# Side-chain swaps in a minibinder against HlyU

The binder covered a patch of β-strands and neighbouring loops on the bacterial transcriptional activator HlyU. The strands offered aromatic and small hydrophobic side chains, while the loops carried prolines and charged groups.

Target sequence: MSFLKSLFGGRKPAEDRPPAETGRIEHNGFVIIARPYKVGGEYQTAGLITREIGGVLREHGFVRAERHGTLEAAGDYSLTKGRQIVDQLGERLFD

Starting binder, 83 residues: SKLKKKLEEVKKLAEKNGKEAIKYYKKLKELFEKMEKEGKIEEFEKQFDNLLNMTIYALKFGGLKDPDEDFEEIYKNILKKLQ

In silico complex, binder last:
């Protein structure tokens, strides 16, 4: 959080906070977190993939073009896309 | 316009995020200028808005280093239709 505070001067934290987590799964040793958010009456597919490697938490954010009419649908799709990214890249997604 | 305001937000975020981020801003700016020149802003408004939203999200919350095939696909589709 200090990076975001440093970047924006601290006064607008609500708009600069990541979207609320709507769900998470574990897949092949990775944690996949759904973070869809509202855009123009729809919900954008987005999330975060993490893994602790060598005592360091590694993170890979993602956003995709797919939008859904409900938060639940966007969240489910975000988890599906996160799983696909892990299957395709494995540990290389942190490169 | 709303697209122009979002493009300025991308510029501000990119200036704080370094060379890779500025690369995305420049691609979006050039595409928007081509859309303006061809009189096709309304035709591609939703698609370009999606590029802007994805870039803003990535600059704020990570994902810029993801080789985002959706961004490139949308970008190339608009560019191809503009000739």
């Amino acid at each position: 959080m200090s990076f975001l505070k440093s970047l924006f001067g601290g006064r607008k934290p609500a708009e600069d906070r990541p979207p609320a987590e709507t769900g998470r799964i574990e897949h092949n040793g990775f944690v996949i977190i759904a973070r869809p958010y509202k855009v123009g009456g729809e919900y954008q597919t987005a999330g975060l993939i993490t893994r602790e490697i060598g005592g360091v938490l590694r993170e890979h954010g993602f956003v995709r073009a797919e939008r859904h009419g409900t938060l639940e649908a966007a969240g489910d799709y975000s988890l599906t896309k996160g799983r696909q990214i892990v299957d395709q890249l494995g540990e290389r997604l942190f490169d | 316009s709303k697209l122009k305001k979002k493009l300025e937000e991308v510029k501000k975020l990119a200036e704080k995020n370094g060379k890779e981020a500025i690369k995305y801003y420049k691609k979006l700016k050039e595409l928007f200028e081509k859309m303006e020149k061809e009189g096709k802003i309304e035709e591609f408004e939703k698609q370009f808005d999606n590029l802007l939203n994805m870039t803003i999200y990535a600059l704020k919350f990570g994902g810029l280093k993801d080789p985002d095939e959706d961004f490139e696909e949308i970008y190339k589709n608009i560019l191809k239709k503009l000739q």

All structures and outcomes here were computed, and none was tested at the bench. Each round was built on, and compared with, the best design so far, called the incumbent. Residues belong to the binder unless marked as the target's.

## Round 1: p.Tyr57Arg, p.Asp70Lys

Tyr57, on helix 3, lay against target Pro19, Tyr37, Ala46 and Val63, while Asp70, on helix 4, hydrogen-bonded to the backbone of target Ala65. The pair was predicted to be strongly deleterious. No reliable pose emerged, perhaps because added positive charge suited neither the hydrophobic patch nor the target's nearby arginines.

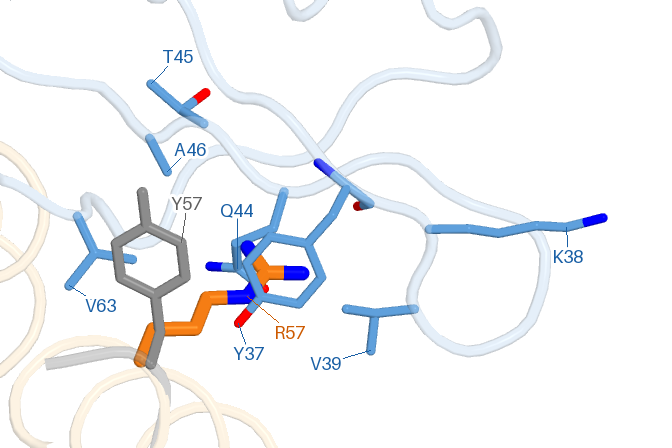
Swap p.Tyr57Arg overlaid on the earlier pose, with the old side chain gray, the new one orange, and target residues including Tyr37, Ala46 and Val63 blue. Here and below, any dashes link polar atoms that lie close in one sampled model; the description keeps to bonds found in a majority of the models.

## Round 2: p.Gly63Ser, p.Asp70Ile

Loop residue Gly63 grazed target Gly61 and Phe62, and Asp70 held the backbone of target Ala65. The variant ranked far lower and could not be placed with confidence. Isoleucine's side chain cannot hydrogen-bond, but a less flexible loop may also have contributed.

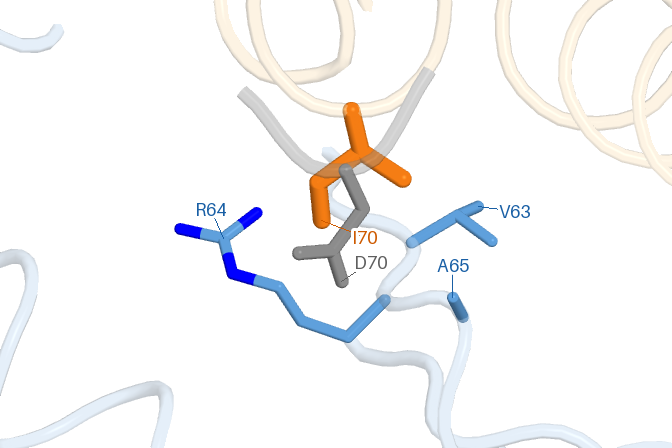
Swap p.Asp70Ile beside target Val63, Arg64 and Ala65.

## Round 3: p.Asp49Val

Asp49, on helix 3, formed a salt bridge with target Arg67. Valine was computed to be unfavorable. The pose became uncertain, suggesting that the charge pair had helped position the helix.

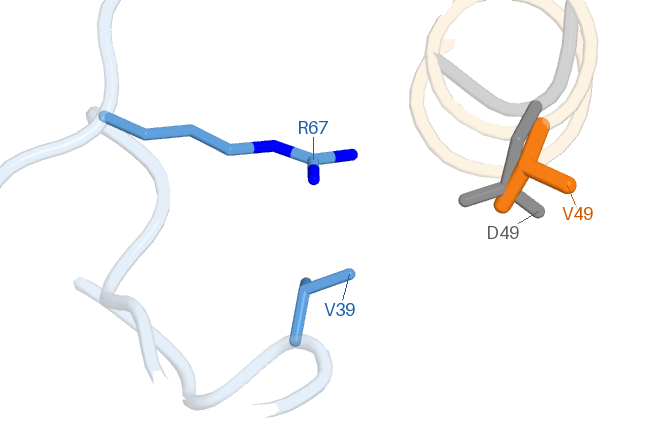
Swap p.Asp49Val with target Val39 and Arg67.

## Round 4: p.Asn50Tyr

Asn50, on helix 3, hydrogen-bonded to target Gln44 and Arg67 and to the backbone of target Ala65. The modelled interface deteriorated sharply, leaving no dependable pose. A compact amide both donates and accepts hydrogen bonds, and tyrosine probably could not reproduce that geometry.

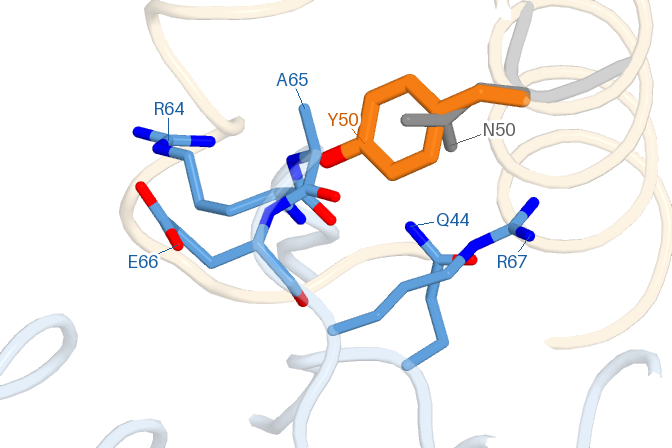
Swap p.Asn50Tyr overlaid on the earlier pose, near target Gln44, Ala65 and Arg67.

## Round 5: p.Met54Ile, p.Tyr57Phe

Met54, on helix 3, rested on target Val63, Arg64 and Ala65, and Tyr57 shared target Val63. These conservative swaps together ranked far lower, with the binder's placement unresolved. Either isoleucine's branched shape or the missing tyrosine hydroxyl could have been responsible.

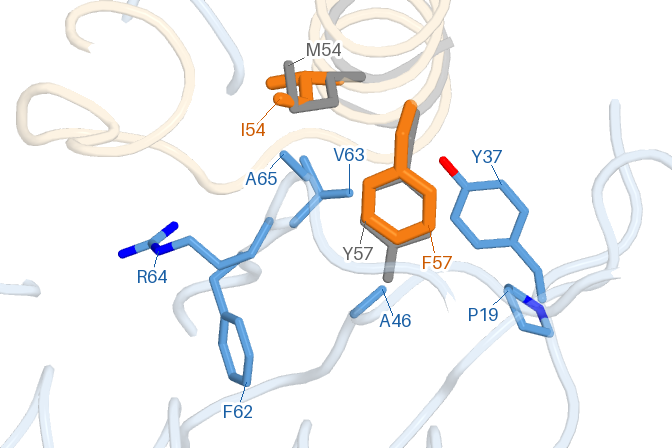
Swaps p.Met54Ile and p.Tyr57Phe with target Tyr37, Val63 and Ala65.

## Round 6: p.Asn50Glu

Asn50 linked target Gln44, Ala65 and Arg67. Glutamate was predicted to be strongly deleterious and gave no trustworthy pose. Although its charge complements arginine, it is longer and lacks the amide's donor group, so fit seemed to matter more than charge.

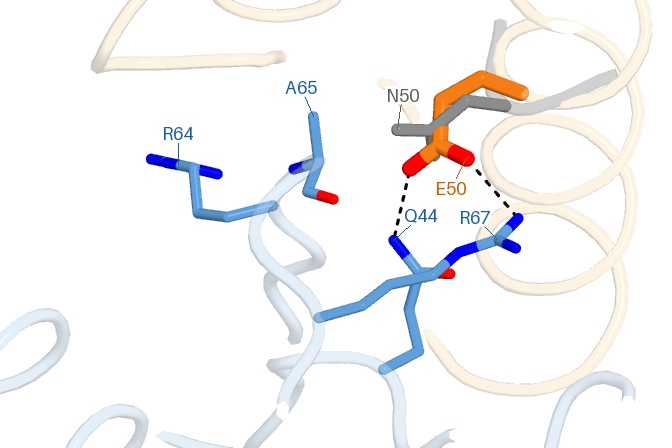
Swap p.Asn50Glu among target Gln44, Ala65 and Arg67.

## Round 7: p.Asn50Phe, p.Asn53Ile, p.Asp68Val

Asn50 made its hydrogen-bond network, Asn53 on helix 3 had a backbone hydrogen bond with target Tyr37, and loop residue Asp68 brushed target Val63 and Arg64. The trio was computed to be highly unfavorable. No clear pose remained; losing Asn50 could have sufficed, judging by rounds 4 and 6.

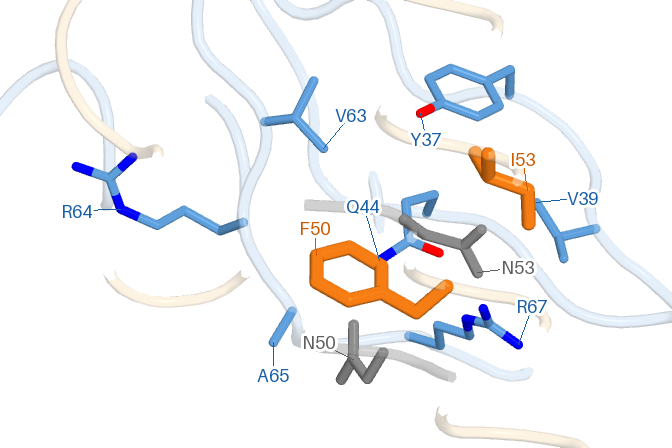
Swaps p.Asn50Phe and p.Asn53Ile near target Tyr37, Gln44 and Arg67.

## Round 8: p.Met54Tyr

Met54 lay along target Val63, Arg64 and Ala65. With tyrosine, the design ranked far lower and had no settled placement. A rigid, bulky ring probably could not follow a surface that flexible methionine had fitted.

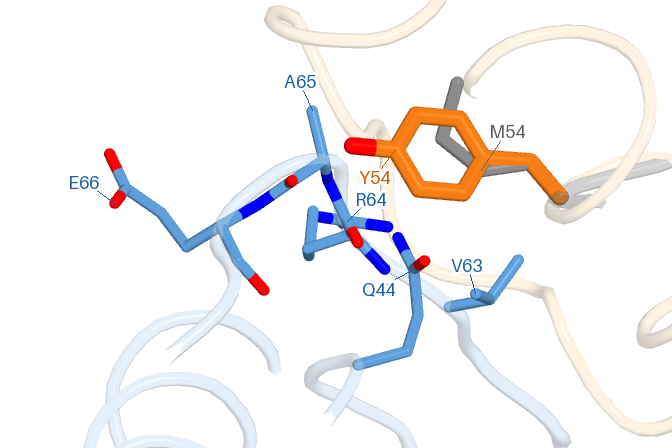
Swap p.Met54Tyr overlaid on the earlier pose, against target Val63, Arg64 and Ala65.

## Round 9: p.Asn53Asp, p.Gly63Met

Asn53 had its backbone hydrogen bond with target Tyr37, and Gly63 skimmed target Gly61 and Phe62. The pair was predicted to be neutral, so the incumbent stayed. In a shifted pose, Asp53 touched target Val39 and formed a salt bridge with target Arg67, while Met63 met target Gly61. These gains may have been offset by the lost hydrogen bond or reduced loop flexibility.

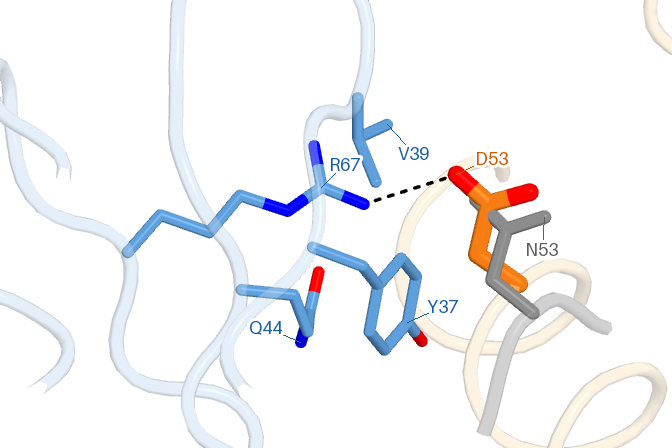
Swap p.Asn53Asp with target Tyr37, Val39 and Arg67.

## Round 10: p.Asp66Val

Loop residue Asp66 formed a salt bridge with target Arg64. The variant ranked about level and was not kept. The pose moved and Val66 made no lasting contact, but Asp70 paired with target Arg64, plausibly compensating.

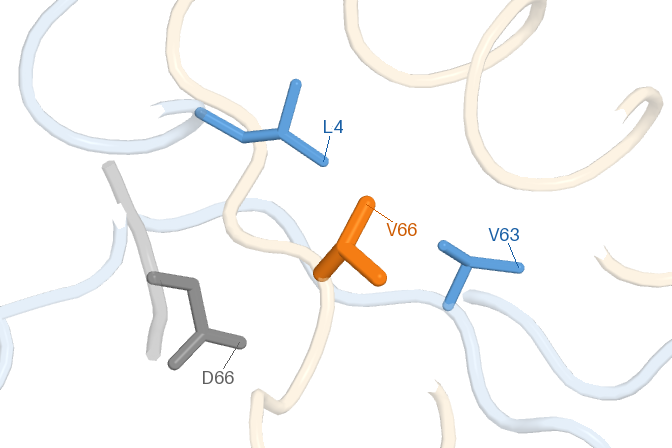
Swap p.Asp66Val with target Leu4 and Val63, the old binder overlaid on the new pose.

## Round 11: p.Lys60Tyr, p.Phe61Trp

Near the end of helix 3, Lys60 formed a salt bridge with target Asp16, and Phe61 covered the target loop from Asp16 to Pro19. The modelled interface deteriorated greatly, and no firm pose was obtained. The lost charge pair, the larger ring or both may have unsettled this edge.

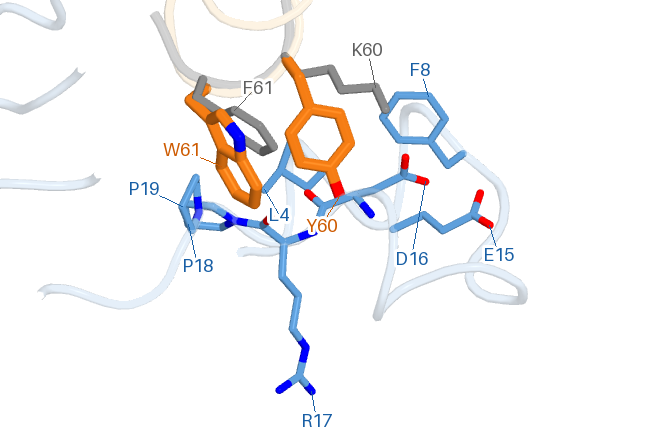
Swaps p.Lys60Tyr and p.Phe61Trp overlaid on the earlier pose, beside target Asp16 through Pro19.

## Round 12: p.Asn53Arg, p.Tyr57Phe, p.Phe61Gly

Asn53 and Tyr57 both contacted target Tyr37, and Phe61 leaned on the target's proline-containing loop. The combination ranked far lower, without a credible pose. Glycine removes packing surface and tends to destabilize helices, and Arg53 might have repelled target Arg67, but the effects could not be separated.

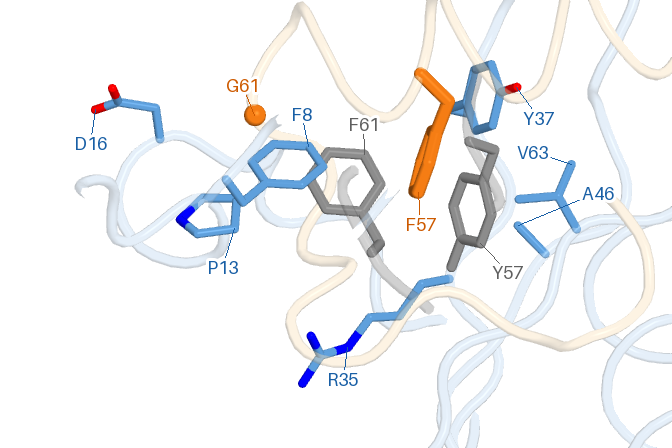
Swaps p.Tyr57Phe and p.Phe61Gly with target Asp16, Tyr37 and Val63.

## Round 13: p.Gly62Ile, p.Ile74Tyr

Gly62, ending helix 3, scarcely reached target Gly61 and Phe62, and Ile74, on helix 4, grazed target Ala65. The pair was predicted to be beneficial, and the variant became the incumbent. Ile62 nestled against target Gly61, Phe62 and Val63, and Tyr74 against target Ala65. This added packing apparently outweighed the packing lost between Asn50 and target Ala65 and between Phe61 and target Pro19, though neither swap was tested alone.

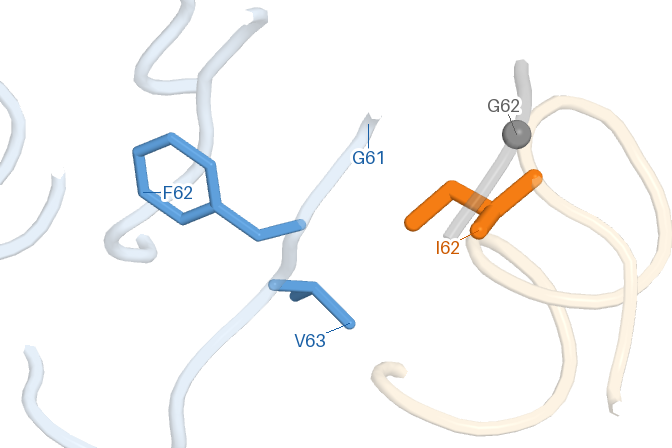
Swap p.Gly62Ile beside target Gly61, Phe62 and Val63.

## Round 14: p.Met54Leu, p.Tyr57Arg, p.Phe61Met

Met54 and Tyr57 both touched target Val63, while Phe61 rested on target Asp16, Arg17 and Pro18. The swaps were computed to be highly unfavorable, leaving the pose in doubt. As in round 1, placing arginine on a hydrophobic patch was a plausible but unisolated cause.

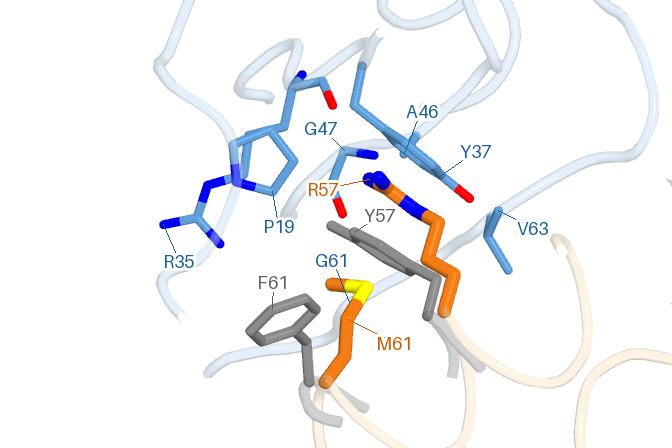
Swaps p.Tyr57Arg and p.Phe61Met overlaid on the earlier pose, near target Pro19, Tyr37 and Val63.

## Round 15: p.Phe61Asn, p.Tyr74Ile

Phe61 covered target Asp16 through Pro18, and Tyr74 lay on target Ala65. The variant ranked lower. In an altered pose, Asn61 found no steady partner, Ile74 hardly reached target Ala65, and Ile62 lost target Val63. A small polar side chain probably replaced the Phe61 ring poorly, although the reversion at 74 may have contributed.

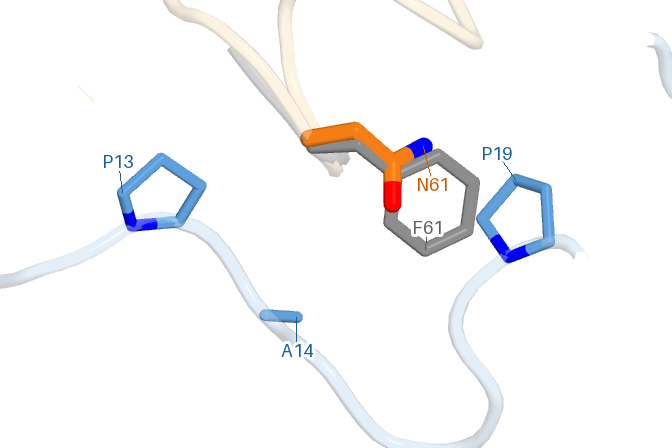
Swap p.Phe61Asn with target Pro13, Ala14 and Pro19, the old binder overlaid on the new pose.

## Round 16: p.Asn53Asp, p.Phe61Trp, p.Tyr74Ile

Asn53 had its backbone bond with target Tyr37, Phe61 touched target Asp16 through Pro18, and Tyr74 met target Ala65. The modelled interface improved, and all three swaps entered the incumbent. Asp53 formed a salt bridge with target Arg67, Trp61 kept the loop contacts, Ile74 only brushed target Ala65, and Asn50 regained its packing there. The new charge pair may have helped, although it had also appeared in the neutral round 9.

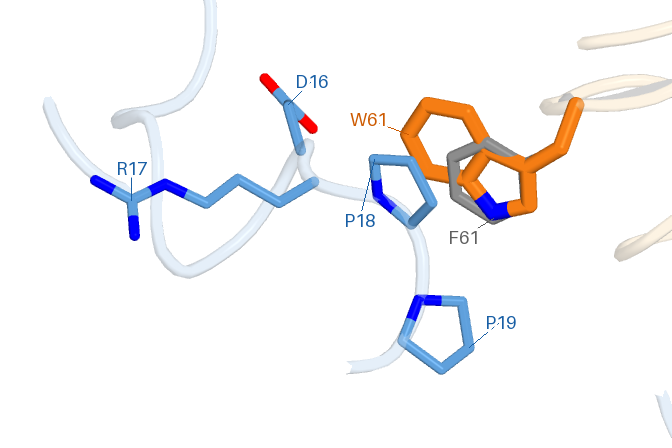
Swap p.Phe61Trp against target Asp16, Arg17, Pro18 and Pro19.

## Round 17: p.Asn50Trp, p.Tyr57Ile, p.Trp61Ile

Asn50 hydrogen-bonded to target Gln44 and Ala65, Tyr57 occupied the hydrophobic patch, and Trp61 lined target Asp16 through Pro18. The set was predicted to be strongly deleterious. No convincing pose survived, likely because polar anchoring and aromatic packing were disturbed together.

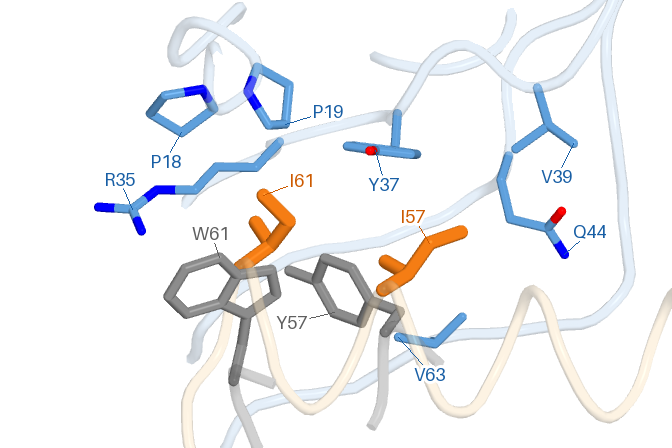
Swaps p.Tyr57Ile and p.Trp61Ile with target Pro18, Pro19, Tyr37 and Val63.

## Round 18: p.Tyr57Trp, p.Ile62Glu

Tyr57 contacted target Pro19, Tyr37, Ala46 and Val63, and Ile62 covered target Gly61 through Val63. The variant ranked far lower and could not be positioned reliably. Tryptophan may have crowded the patch, or glutamate may have put a charge on a nonpolar surface.

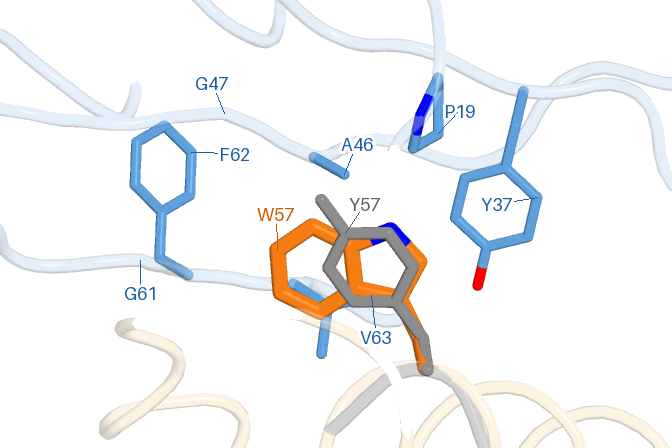
Swap p.Tyr57Trp overlaid on the earlier pose, among target Pro19, Tyr37, Ala46 and Val63.

## Round 19: p.Trp61Phe

Trp61 lay on target Asp16, Arg17 and Pro18. The swap was computed to be favorable and was carried forward. Phe61 touched the same residues, so the contacts did not explain the gain. The result suggested that round 16 had improved despite its tryptophan.

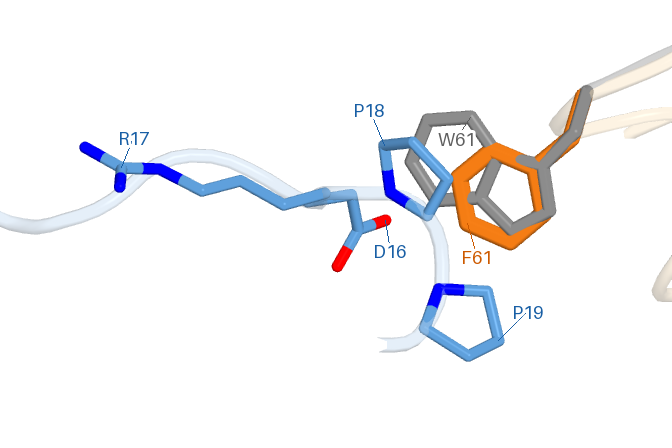
Swap p.Trp61Phe beside target Asp16, Arg17, Pro18 and Pro19.

## The final incumbent: p.Asn53Asp, p.Gly62Ile

The best design overall came from round 19: SKLKKKLEEVKKLAEKNGKEAIKYYKKLKELFEKMEKEGKIEEFEKQFDNLLDMTIYALKFIGLKDPDEDFEEIYKNILKKLQ

With two net swaps, it ranked far higher than the start, and its interface was predicted with confidence. Ile62 covered target Gly61 through Val63. Asp53 rested on target Val39, without the salt bridge seen in earlier models.

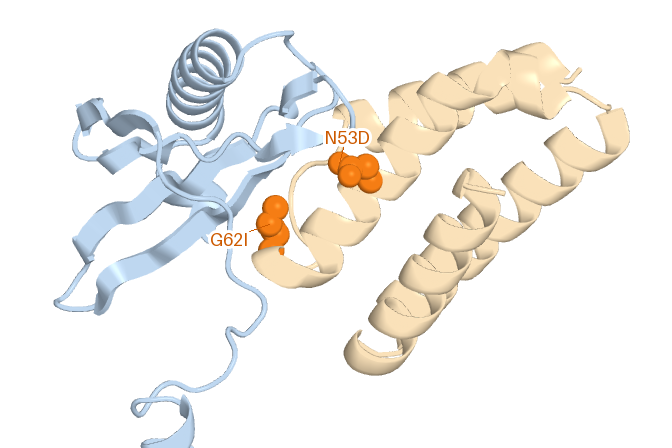
The final complex, with the target pale blue, the binder pale orange, and the side chains from p.Asn53Asp and p.Gly62Ile as orange spheres.

## What HlyU wanted from a binder

The predictions favored an interface carried mainly by helix 3. Its polar end called for a small amide at 50, hydrogen-bonding to target Gln44 and the backbone of target Ala65, and an acid at 49 facing target Arg67. Its hydrophobic centre favored flexible methionine at 54, tyrosine at 57 and isoleucine at 62, gathered with Phe71 around target Val63. Against the target loop, phenylalanine at 61 outranked tryptophan.

The best design also had Asp53 on target Val39, Lys60 paired with target Asp16, and Asp70 bonded to the backbone of target Ala65. The preferences at 53, 57, 60, 62 and 70 rested only on combined swaps, so they were less certain. The Asp66 salt bridge and a ring at 74 appeared dispensable.

The predictions disfavored rings or glutamate at 50, tyrosine at 54 and valine at 49, along with every tested combination that replaced Tyr57, Lys60 or Asp70, put a charge at 62, or left position 61 without an aromatic ring.